# Fitting a minibinder to a DUF1540 domain

A surface of short strands and loops, rich in small polar residues, poses a chemical problem: a binder must find enough to pack against while compensating the polar groups it strips of water. Here the surface belonged to a DUF1540 domain-containing protein from Eubacteriales, and the binder was a 91-residue helical miniprotein. All structures and binding effects below are a model's predictions, not measurements.

Target sequence: MTNCQCNVDSCASNQNGCCCRPSIYVSGAGAQNSTATCCGSYVPKSNEFSNSVQYSSPNQSLNIGCNATNCTHNRSHKCSANSVCISCGSSGSECATFCSR

Starting binder: SNYFLEFLIWEIENGGFILLTPKQKKQLIDILKKASEAAQKAIAERLKKHGNIPPKDAKAVLKAIKDMLKAGGAKDESAAEDAQELIDSLN

Computed backbone of the complex, before any changes:
């Protein structure tokens, strides 16, 4: 499990800089830097996205999957970093902790 | 493999299908591997919007997956039939 700080406050799962999801999956096949990565679990806030299911509390740590295999933290599509930061990026979000090999 | 299938496998193994046994999770993963890429994408987008699955709603989510497979027509019919068998096994 990895500590996760999320600065994408437009995401329905963001609460006070933490993610309310038990897991996320970061997309970034072929990524050579953070800007080519994206939180694939992002969903914009809306009244209609309650979907009758809500997380009870934000998680300080969660399971992070990732297909950015050029990241030094990626081990078999799982993030091995102690902590990650998800930041706003040009495509909406990005993994700011990405570190190319 | 494609991103949507990778996302689905990750979510099933880590994302909140807590009422499914490891055998049932493997059954669901095998069903999704049989599905067309279009069905995999539709199911992945739906699960992303639902977030966590509360324990009492696991059967409802599996029924939604089956319905999306049936909407895919003949190419996803075998996967839809397997999904129904999984739903039936939850009793």
């Amino acid at each position: 499990m990895t500590n996760c700080q999320c600065n994408v406050d437009s995401c329905a799962s963001n609460q006070n800089g933490c993610c309310c999801r038990p897991s996320i999956y970061v997309s970034g096949a072929g990524a050579q830097n953070s800007t080519a990565t994206c939180c694939g679990s992002y969903v914009p806030k809306s009244n209609e996205f309650s979907n009758s299911v809500q997380y009870s509390s934000p998680n300080q740590s969660l399971n992070i999957g990732c297909n950015a295999t050029n990241c030094t933290h990626n081990r078999s599509h799982k993030c091995s970093a102690n902590s990650v930061c998800i930041s706003c990026g040009s495509s909406g979000s990005e993994c700011a902790t990405f570190c190319s090999r | 493999s494609n991103y949507f299938l990778e996302f689905l496998i990750w979510e099933i193994e880590n994302g909140g299908f807590i009422l499914l046994t490891p055998k049932q999770k493997k059954q669901l993963i095998d069903i999704l591997k049989k599905a067309s890429e279009a069905a995999q994408k539709a199911i992945a987008e739906r699960l992303k919007k639902h977030g966590n699955i509360p324990p009492k709603d696991a059967k409802a989510v599996l029924k939604a997956i089956k319905d999306m497979l049936k909407a895919g027509g003949a190419k996803d019919e075998s996967a839809a039939e397997d999904a129904q068998e999984l739903i039936d096994s939850l009793n």

Initially, the binder's first helix lay across the target's strands around Tyr25, while the end of its third helix and the following loop met target Arg21 and Phe49. Every change below was made in the binder. Each mutant was compared with the parent sequence, the best design up to that point, and its changes were kept only if it won.

## Gly51→Ile

Gly51, in the loop after helix 3, only grazed target Arg21. In silico, the mutant's affinity improved over the parent sequence, and Ile51 was kept. It packed against target Arg21 and Phe49, probably covering nonpolar surface that glycine left open. Binder Lys48 also gained a hydrogen bond to the target's Tyr42 backbone.

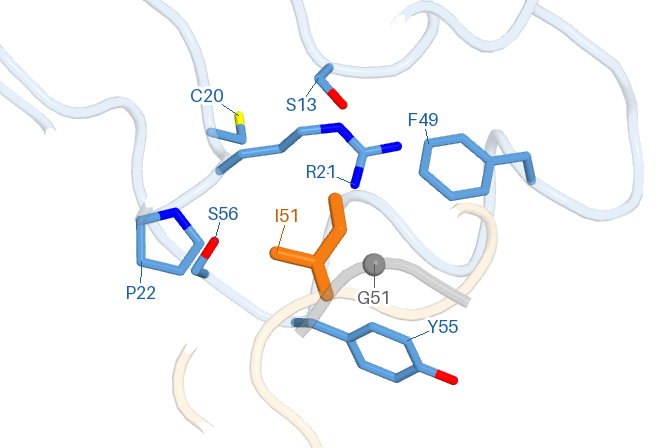
Gly51→Ile beside target Arg21 and Phe49, with the old residue gray, the new one orange and target residues blue. Here and below, any dashes link polar atoms that lie close in one sampled model; the text goes by what most predictions agree on, which may be fewer bonds.

## Gly15→Ser, His50→Met, Ile51→Lys

Gly15 brushed target Pro22, His50 brushed target Arg21 and Phe49, and Ile51 packed against that pair. Versus the parent sequence, this mutant was probably the weaker binder. Ser15 added little, Met50 made no lasting contact, and Lys51 only skimmed the target. Trading hydrophobic packing for a positive charge near an arginine may have contributed.

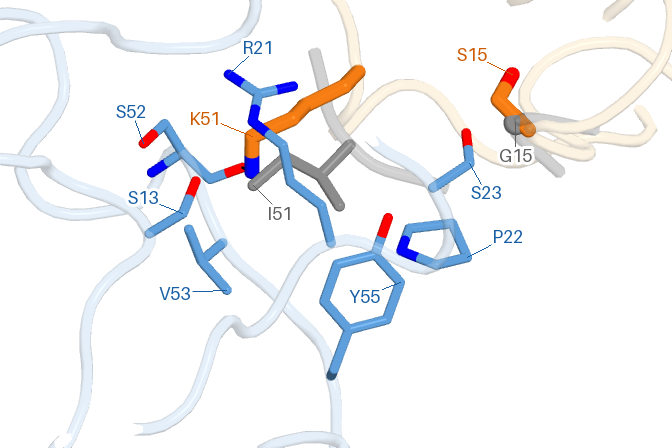
Ile51→Lys and Gly15→Ser near target Arg21, Pro22 and Ser23.

## Phe7→Ile

Phe7, on helix 1, rested against target Tyr25 and Ser41. Bearing isoleucine there, the binder was predicted to bind less strongly. Ile7 reached only Tyr25, suggesting that a short, branched side chain could not span the surface covered by the ring.

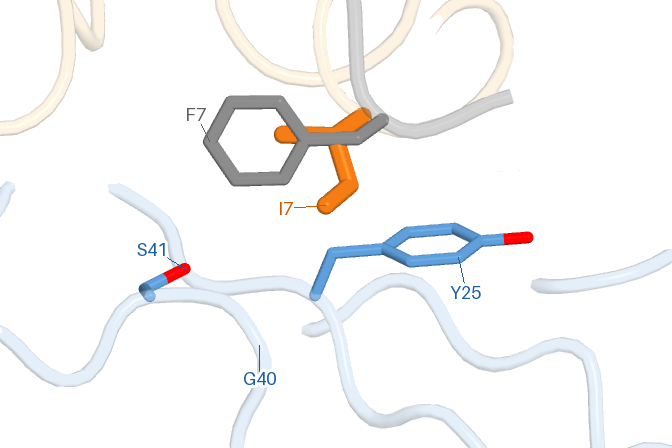
Phe7→Ile with target Tyr25, Gly40 and Ser41.

## Tyr3→Phe, Trp10→Phe, Lys49→Met

Tyr3 contacted target Tyr25 and Ser27, and Lys49 contacted target Phe49. Trp10 covered target Tyr25, Asn63, Ile64, Gly65 and Lys78 and hydrogen-bonded to the Ile24 backbone. Computed affinity was on par with the parent sequence, which was retained. Phe3 added target Gly40, Met49 preserved the lysine's contact, and Phe10 lost Lys78 and the hydrogen bond. That bond was apparently dispensable, unless the other changes compensated.

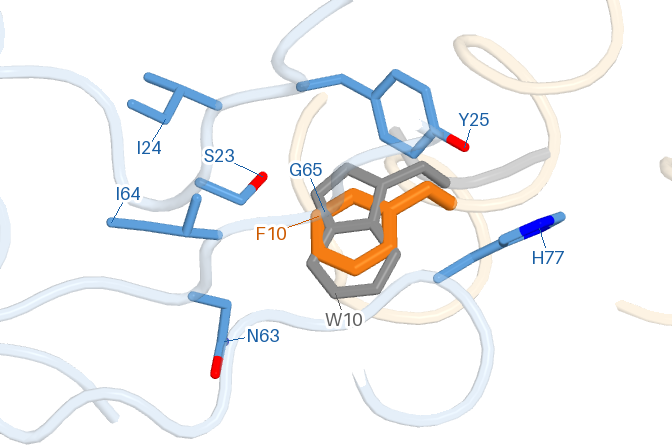
Trp10→Phe among target Ile24, Tyr25, Asn63 and Gly65.

## Trp10→Tyr

Trp10, which bridged the target's Tyr25 and Gly65 strands, was next changed alone. The mutant was probably a weaker binder than the parent sequence. Tyr10 kept most of the packing and exchanged the Ile24 hydrogen bond for bonds to the target's Ile64 and Gly65 backbone. These may not have repaid the cost of taking its hydroxyl out of water.

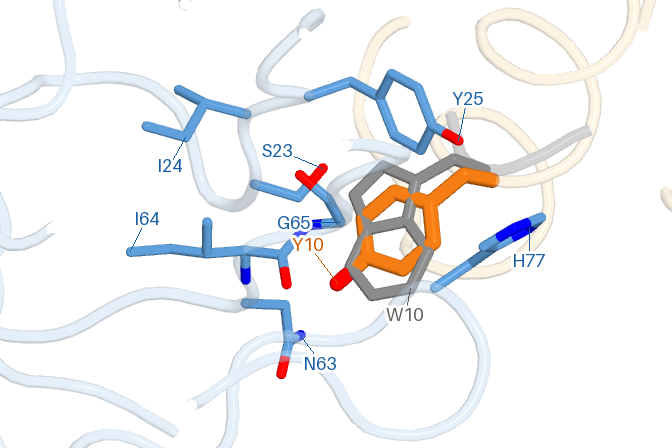
Trp10→Tyr beside target Tyr25, Ile64 and Gly65.

## Phe7→Asn, Trp10→Phe, Lys49→Ser, Ile51→Val

Phe7 and Trp10 both leaned on target Tyr25, while Lys49 and Ile51 shared target Phe49. With all four replaced, the binder was expected to bind far less strongly. Asn7 hydrogen-bonded to the target's Gly40 backbone, and Phe10 still covered the strands, but neither Ser49 nor Val51 packed against target Phe49. Shrinking several side chains together probably sacrificed too much packing.

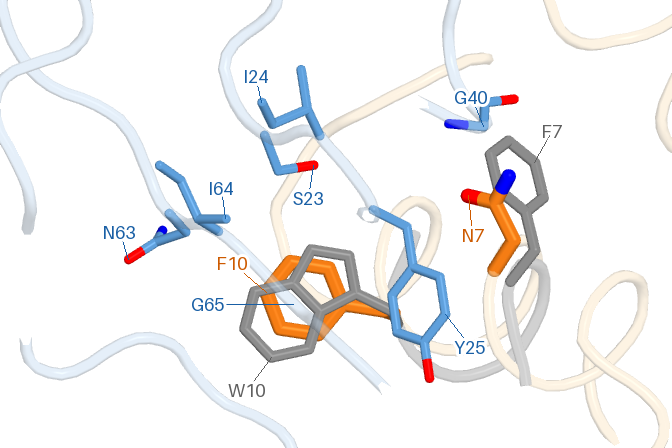
Trp10→Phe and Phe7→Asn near target Tyr25, Gly40 and Gly65.

## Trp10→Phe, Ile18→Arg, His50→Phe, Leu69→Val

Trp10 lay on the strands and His50 lightly touched target Arg21 and Phe49; Ile18 and Leu69 had no stable contacts. In silico, affinity rose above that of the parent sequence, and all four changes were carried forward. Phe10 added packing on target Ser23, the Phe50 backbone hydrogen-bonded to target Arg21, Arg18 grazed target Pro22, and Val69 stayed clear. Binder Asn14 gained a backbone hydrogen bond to target Asn63, although binder Glu6 lost its bond to target Asn67. Better seating of the loops may have helped, but no single change could be credited.

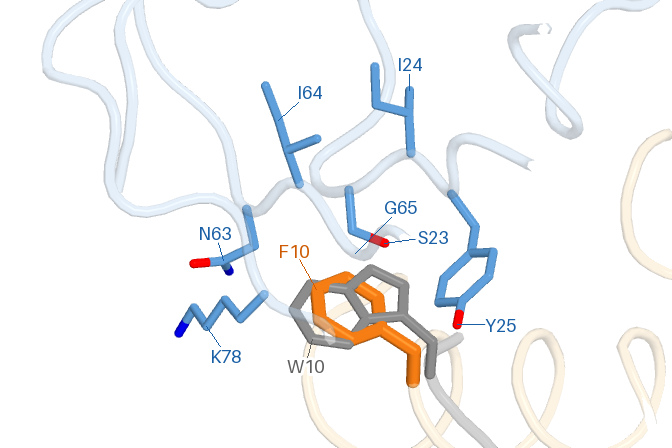
Trp10→Phe with target Ser23, Tyr25, Asn63 and Lys78.

## Asn52→His

Loop residue Asn52 made glancing contacts with target Pro22, Ser52, Gln54 and Ser56. The mutant was probably as good a binder as the parent sequence, and Asn52 stayed. His52 packed against Pro22 alone, perhaps an even trade for several light contacts.

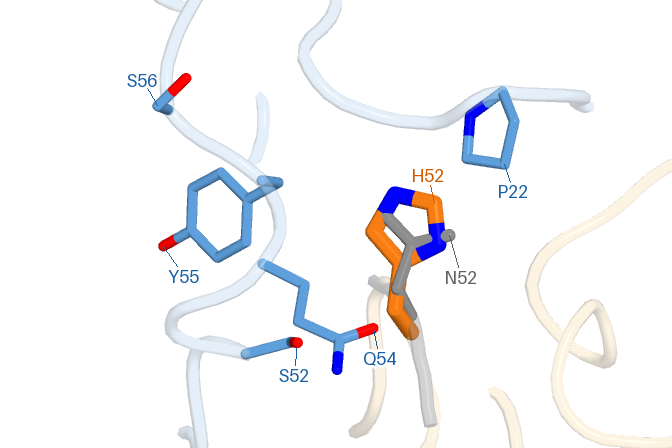
Asn52→His near target Pro22, Ser52 and Gln54.

## Glu6→Gln, Phe7→Ile, Gly15→Val, Ile51→Tyr

Glu6 hydrogen-bonded to target Tyr25, and Phe7 packed against it. Gly15 skirted target Pro22 and Ser23, while Ile51 sat against target Cys20, Arg21 and Val53. So altered, the binder was predicted to bind much less strongly. The model could not place it reliably, leaving no contacts to interpret, though Phe7→Ile had already been unfavorable alone.

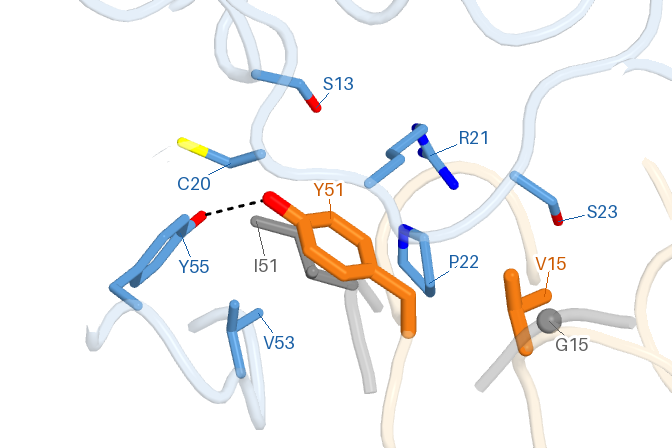
Ile51→Tyr and Gly15→Val near target Cys20, Arg21 and Pro22.

## Phe10→Ile, Ile51→Gln, Pro54→Val

Phe10 covered the strands, Ile51 the target's Arg21 patch, and Pro54 target Gln54. Computed affinity declined steeply relative to the parent sequence, and no dependable binding arrangement emerged. Disturbing both contact regions at once was a plausible cause.

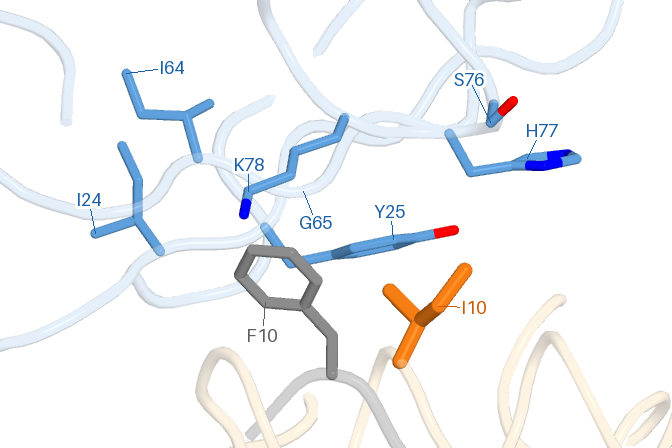
Phe10→Ile near target Ile24, Tyr25 and Gly65.

## Phe10→Leu, Gly15→Phe, Lys49→Phe, Asp57→Gln

Beside Phe10's broad contact with the strands, Gly15 lightly touched target Pro22 and Ser23, and Lys49 target Glu48 and Phe49. Asp57 had no regular partner. This mutant was probably far weaker than the parent sequence, and its position on the target was uncertain. Losing the ring at position 10 or crowding position 15 might have been responsible.

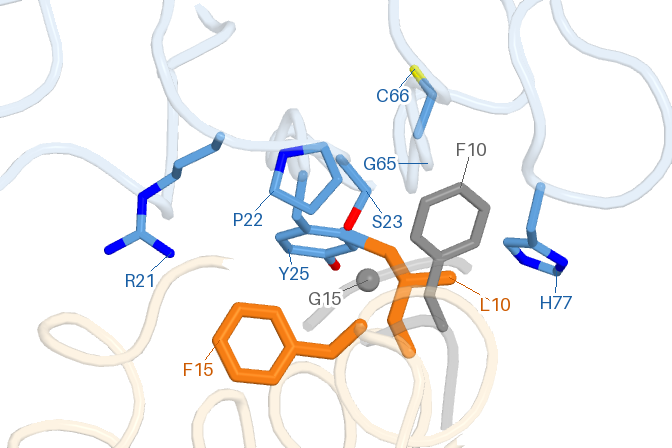
Phe10→Leu and Gly15→Phe near target Pro22, Ser23 and Tyr25.

## Phe10→Tyr

Phe10 packed against target Ser23, Tyr25, Asn63, Ile64, Gly65 and Lys78. Bearing one extra hydroxyl, the binder was expected to bind less strongly. Tyr10 kept all that packing and again hydrogen-bonded to the target's Ile64 and Gly65 backbone. Contacts alone did not explain the loss, but tyrosine had now trailed both tryptophan and phenylalanine, consistent with a penalty for burying its hydroxyl.

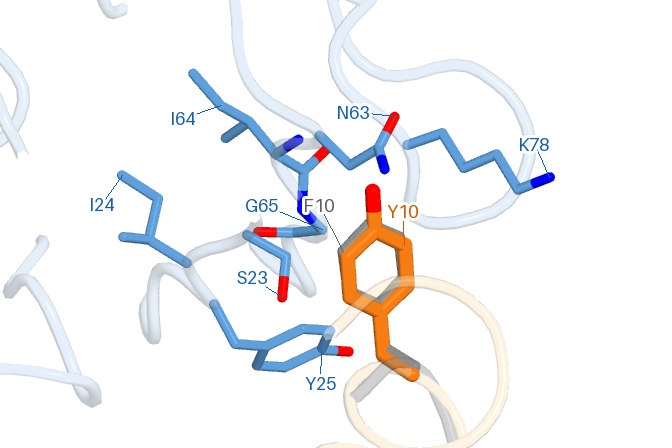
Phe10→Tyr beside target Tyr25, Ile64 and Gly65.

## Glu77→Asp

Glu77, on helix 5, had no persistent target contact. In silico, affinity matched the parent sequence, so the change was not kept. Asp77 likewise stayed off the interface and carried the same charge.

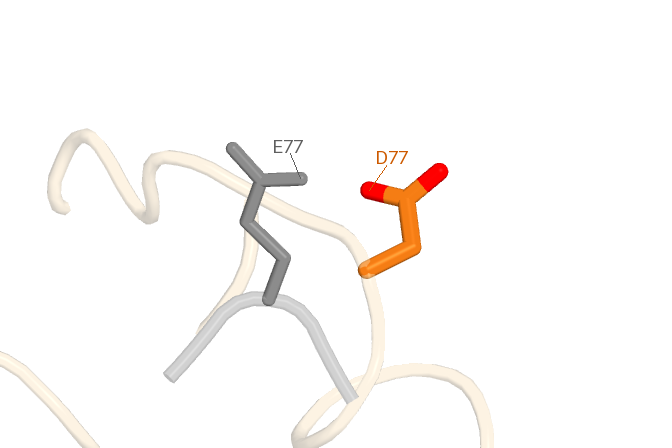
Glu77→Asp, with the old binder laid onto the new pose and no target residue close enough to draw.

## Phe10→Trp, Phe50→Leu, Ile51→Pro, Val69→Leu

Phe10 lay on the strands, Phe50 and Ile51 engaged target Arg21, and Val69 had no target partner. Versus the parent sequence, the mutant was probably the poorer binder. Trp10 regained its bond to the target's Ile24 backbone, and Leu69 stayed clear. However, Leu50 lost contact and Pro51 only brushed target Gln54 and Tyr55, pointing to the disengaged loop as the likely cost.

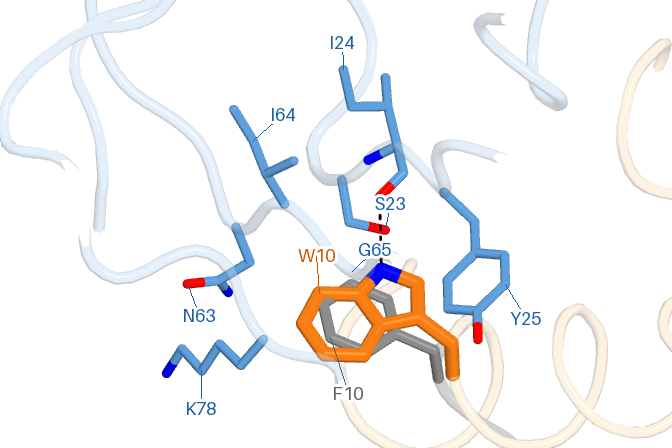
Phe10→Trp with target Ile24, Tyr25 and Lys78.

## Tyr3→Asn, Glu6→Met, Phe10→Thr

Tyr3, Glu6 and Phe10 all contacted target Tyr25 from helix 1. With these changes, predicted binding was far weaker, and no trustworthy complex was obtained. Removing two rings and a hydrogen-bonding carboxylate presumably left too little to hold the helix on the strands.

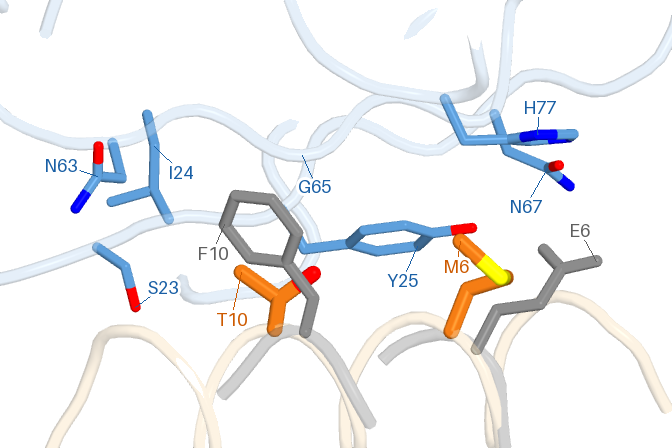
Phe10→Thr and Glu6→Met near target Tyr25, Gly65 and Asn67.

## Phe10→Trp, Glu11→Phe, Lys49→Gly, Phe50→Leu

Phe10 packed on the strands, Glu11 hydrogen-bonded to target Ser23, Lys49 grazed target Glu48 and Phe49, and the Phe50 backbone bonded to target Arg21. Computed affinity fell far below the parent sequence, with no reliable placement. Tryptophan had been accommodated before, so suspicion fell on the other changes, including a glycine that could loosen helix 3.

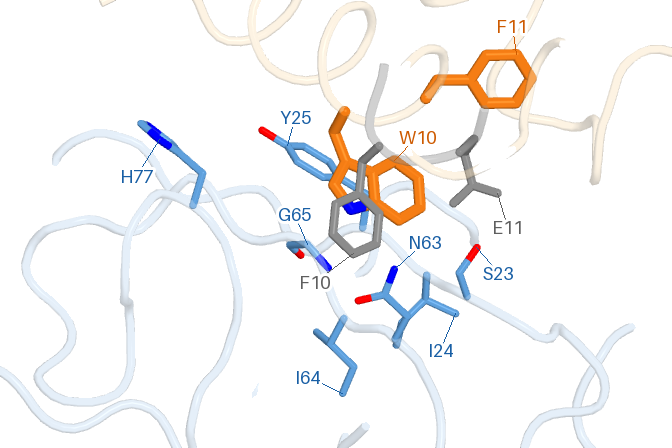
Phe10→Trp and Glu11→Phe near target Ser23, Tyr25 and Asn63.

## Tyr3→Phe, Glu11→Tyr, Lys49→Met

Tyr3 rested on target Tyr25 and Ser27, Glu11 bonded to target Ser23, and Lys49 skimmed target Glu48 and Phe49. This mutant was probably a stronger binder than the parent sequence, and all three changes were kept. Phe3 also reached target Gly40, whereas Tyr11 only grazed target Arg21 and Ser23. Met49 packed against target Val43 and Glu48 and formed a backbone-to-backbone hydrogen bond with target Ser50. Binder Glu6 recovered its bond to target Asn67. The added packing may have helped, but Phe3 and Met49 had earlier appeared in a neutral mutant, so context probably mattered.

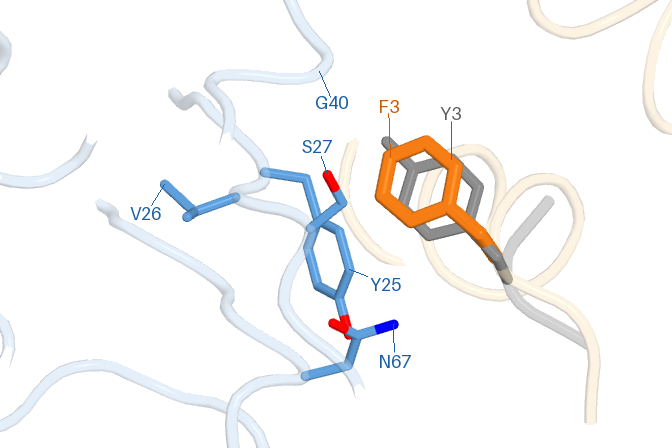
Tyr3→Phe beside target Tyr25, Ser27 and Gly40.

## Glu6→Asn, Phe7→Gln, Lys48→Arg, Asp57→Glu

Glu6 bonded to target Tyr25 and Asn67, and Phe7 covered target Tyr25, Gly40 and Ser41. Lys48 bonded to target Arg21 and the Gly40 and Tyr42 backbone; Asp57 had no steady partner. Bearing these changes, the binder was predicted to bind less strongly. Asn6 lost the Tyr25 bond, Arg48 lost the Tyr42 bond, and Glu57 stayed clear. Gln7 traded some packing for a bond to the Gly40 backbone. Together, these losses probably loosened the fit.

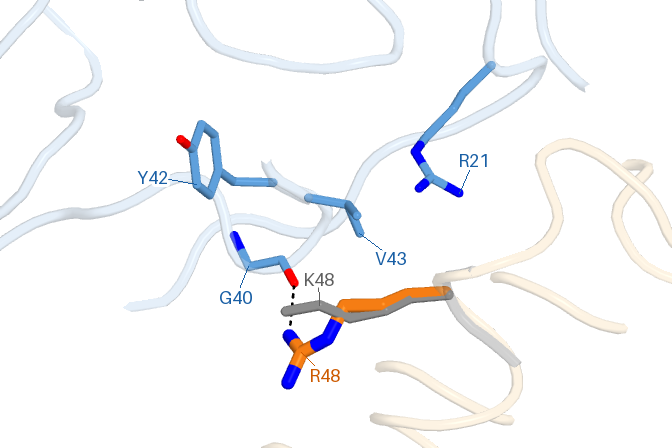
Lys48→Arg with target Arg21, Gly40, Tyr42 and Val43.

## Phe3→Trp, Glu6→Arg, Ile51→Thr, Lys56→Arg

Phe3 and Glu6 flanked target Tyr25, Ile51 packed against target Cys20, Arg21 and Phe49, and Lys56 was off the interface. In silico, affinity declined sharply relative to the parent sequence. Trp3 additionally reached target Asn67, and Arg56 stayed clear. Arg6 bonded to target His77 instead of Tyr25 and Asn67, while Thr51 left target Phe49 and bonded to target Ser52 and Ser56. Binder Lys48 lost its bond to target Tyr42. The new polar contacts apparently could not replace those lost.

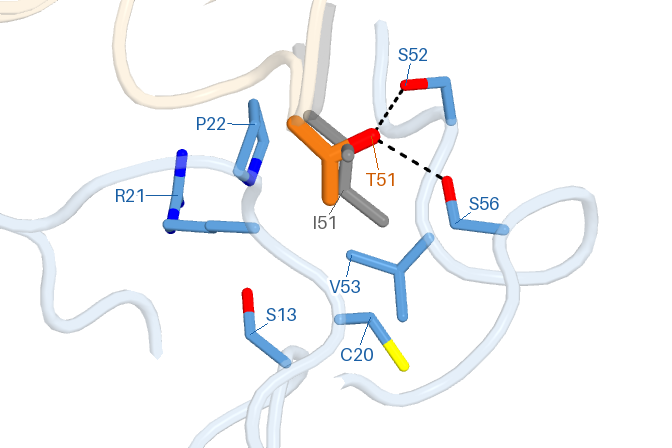
Ile51→Thr near target Arg21, Ser52 and Ser56.

## What this target wants from a binder

The best design combined Tyr3→Phe, Trp10→Phe, Glu11→Tyr, Ile18→Arg, Lys49→Met, His50→Phe, Gly51→Ile and Leu69→Val. It was predicted to bind far better than the starting design, with a confidently modelled interface.

Final binder: SNFFLEFLIFYIENGGFRLLTPKQKKQLIDILKKASEAAQKAIAERLKMFINIPPKDAKAVLKAIKDMVKAGGAKDESAAEDAQELIDSLN

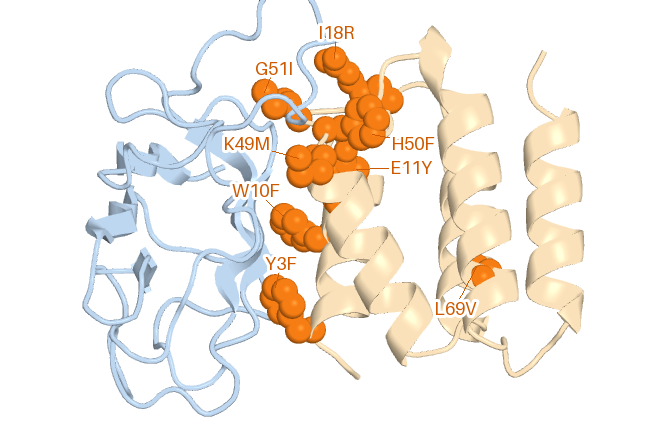
The final complex, with the target pale blue, the binder pale orange and side chains that differ from the start as orange spheres.

On helix 1, the predictions favored aromatic rings at binder positions 3, 7 and 10 around target Tyr25, with phenylalanine at each in the best design and tryptophan also tolerated at 10. Binder Glu6 supplied hydrogen bonds to target Tyr25 and Asn67, and binder Asn14 to target Ser23 and Asn63.

At the second contact region, they favored hydrophobic isoleucine at position 51 against target Cys20, Arg21 and Phe49, the only gain traced to a single change. It was accompanied by binder Lys48 bonding to the target's Gly40 and Tyr42 backbone, Met49 packing on target Val43 and Glu48, and Phe50 bonding through its backbone to target Arg21.

The predictions argued most directly against isoleucine at 7 and tyrosine at 10. Nonaromatic residues at 10, polar residues at 7 and replacements for Ile51 also fared poorly, though only in combination with other changes. Extra hydrogen bonds were no guarantee of better predicted binding, particularly when packing was given up to make them.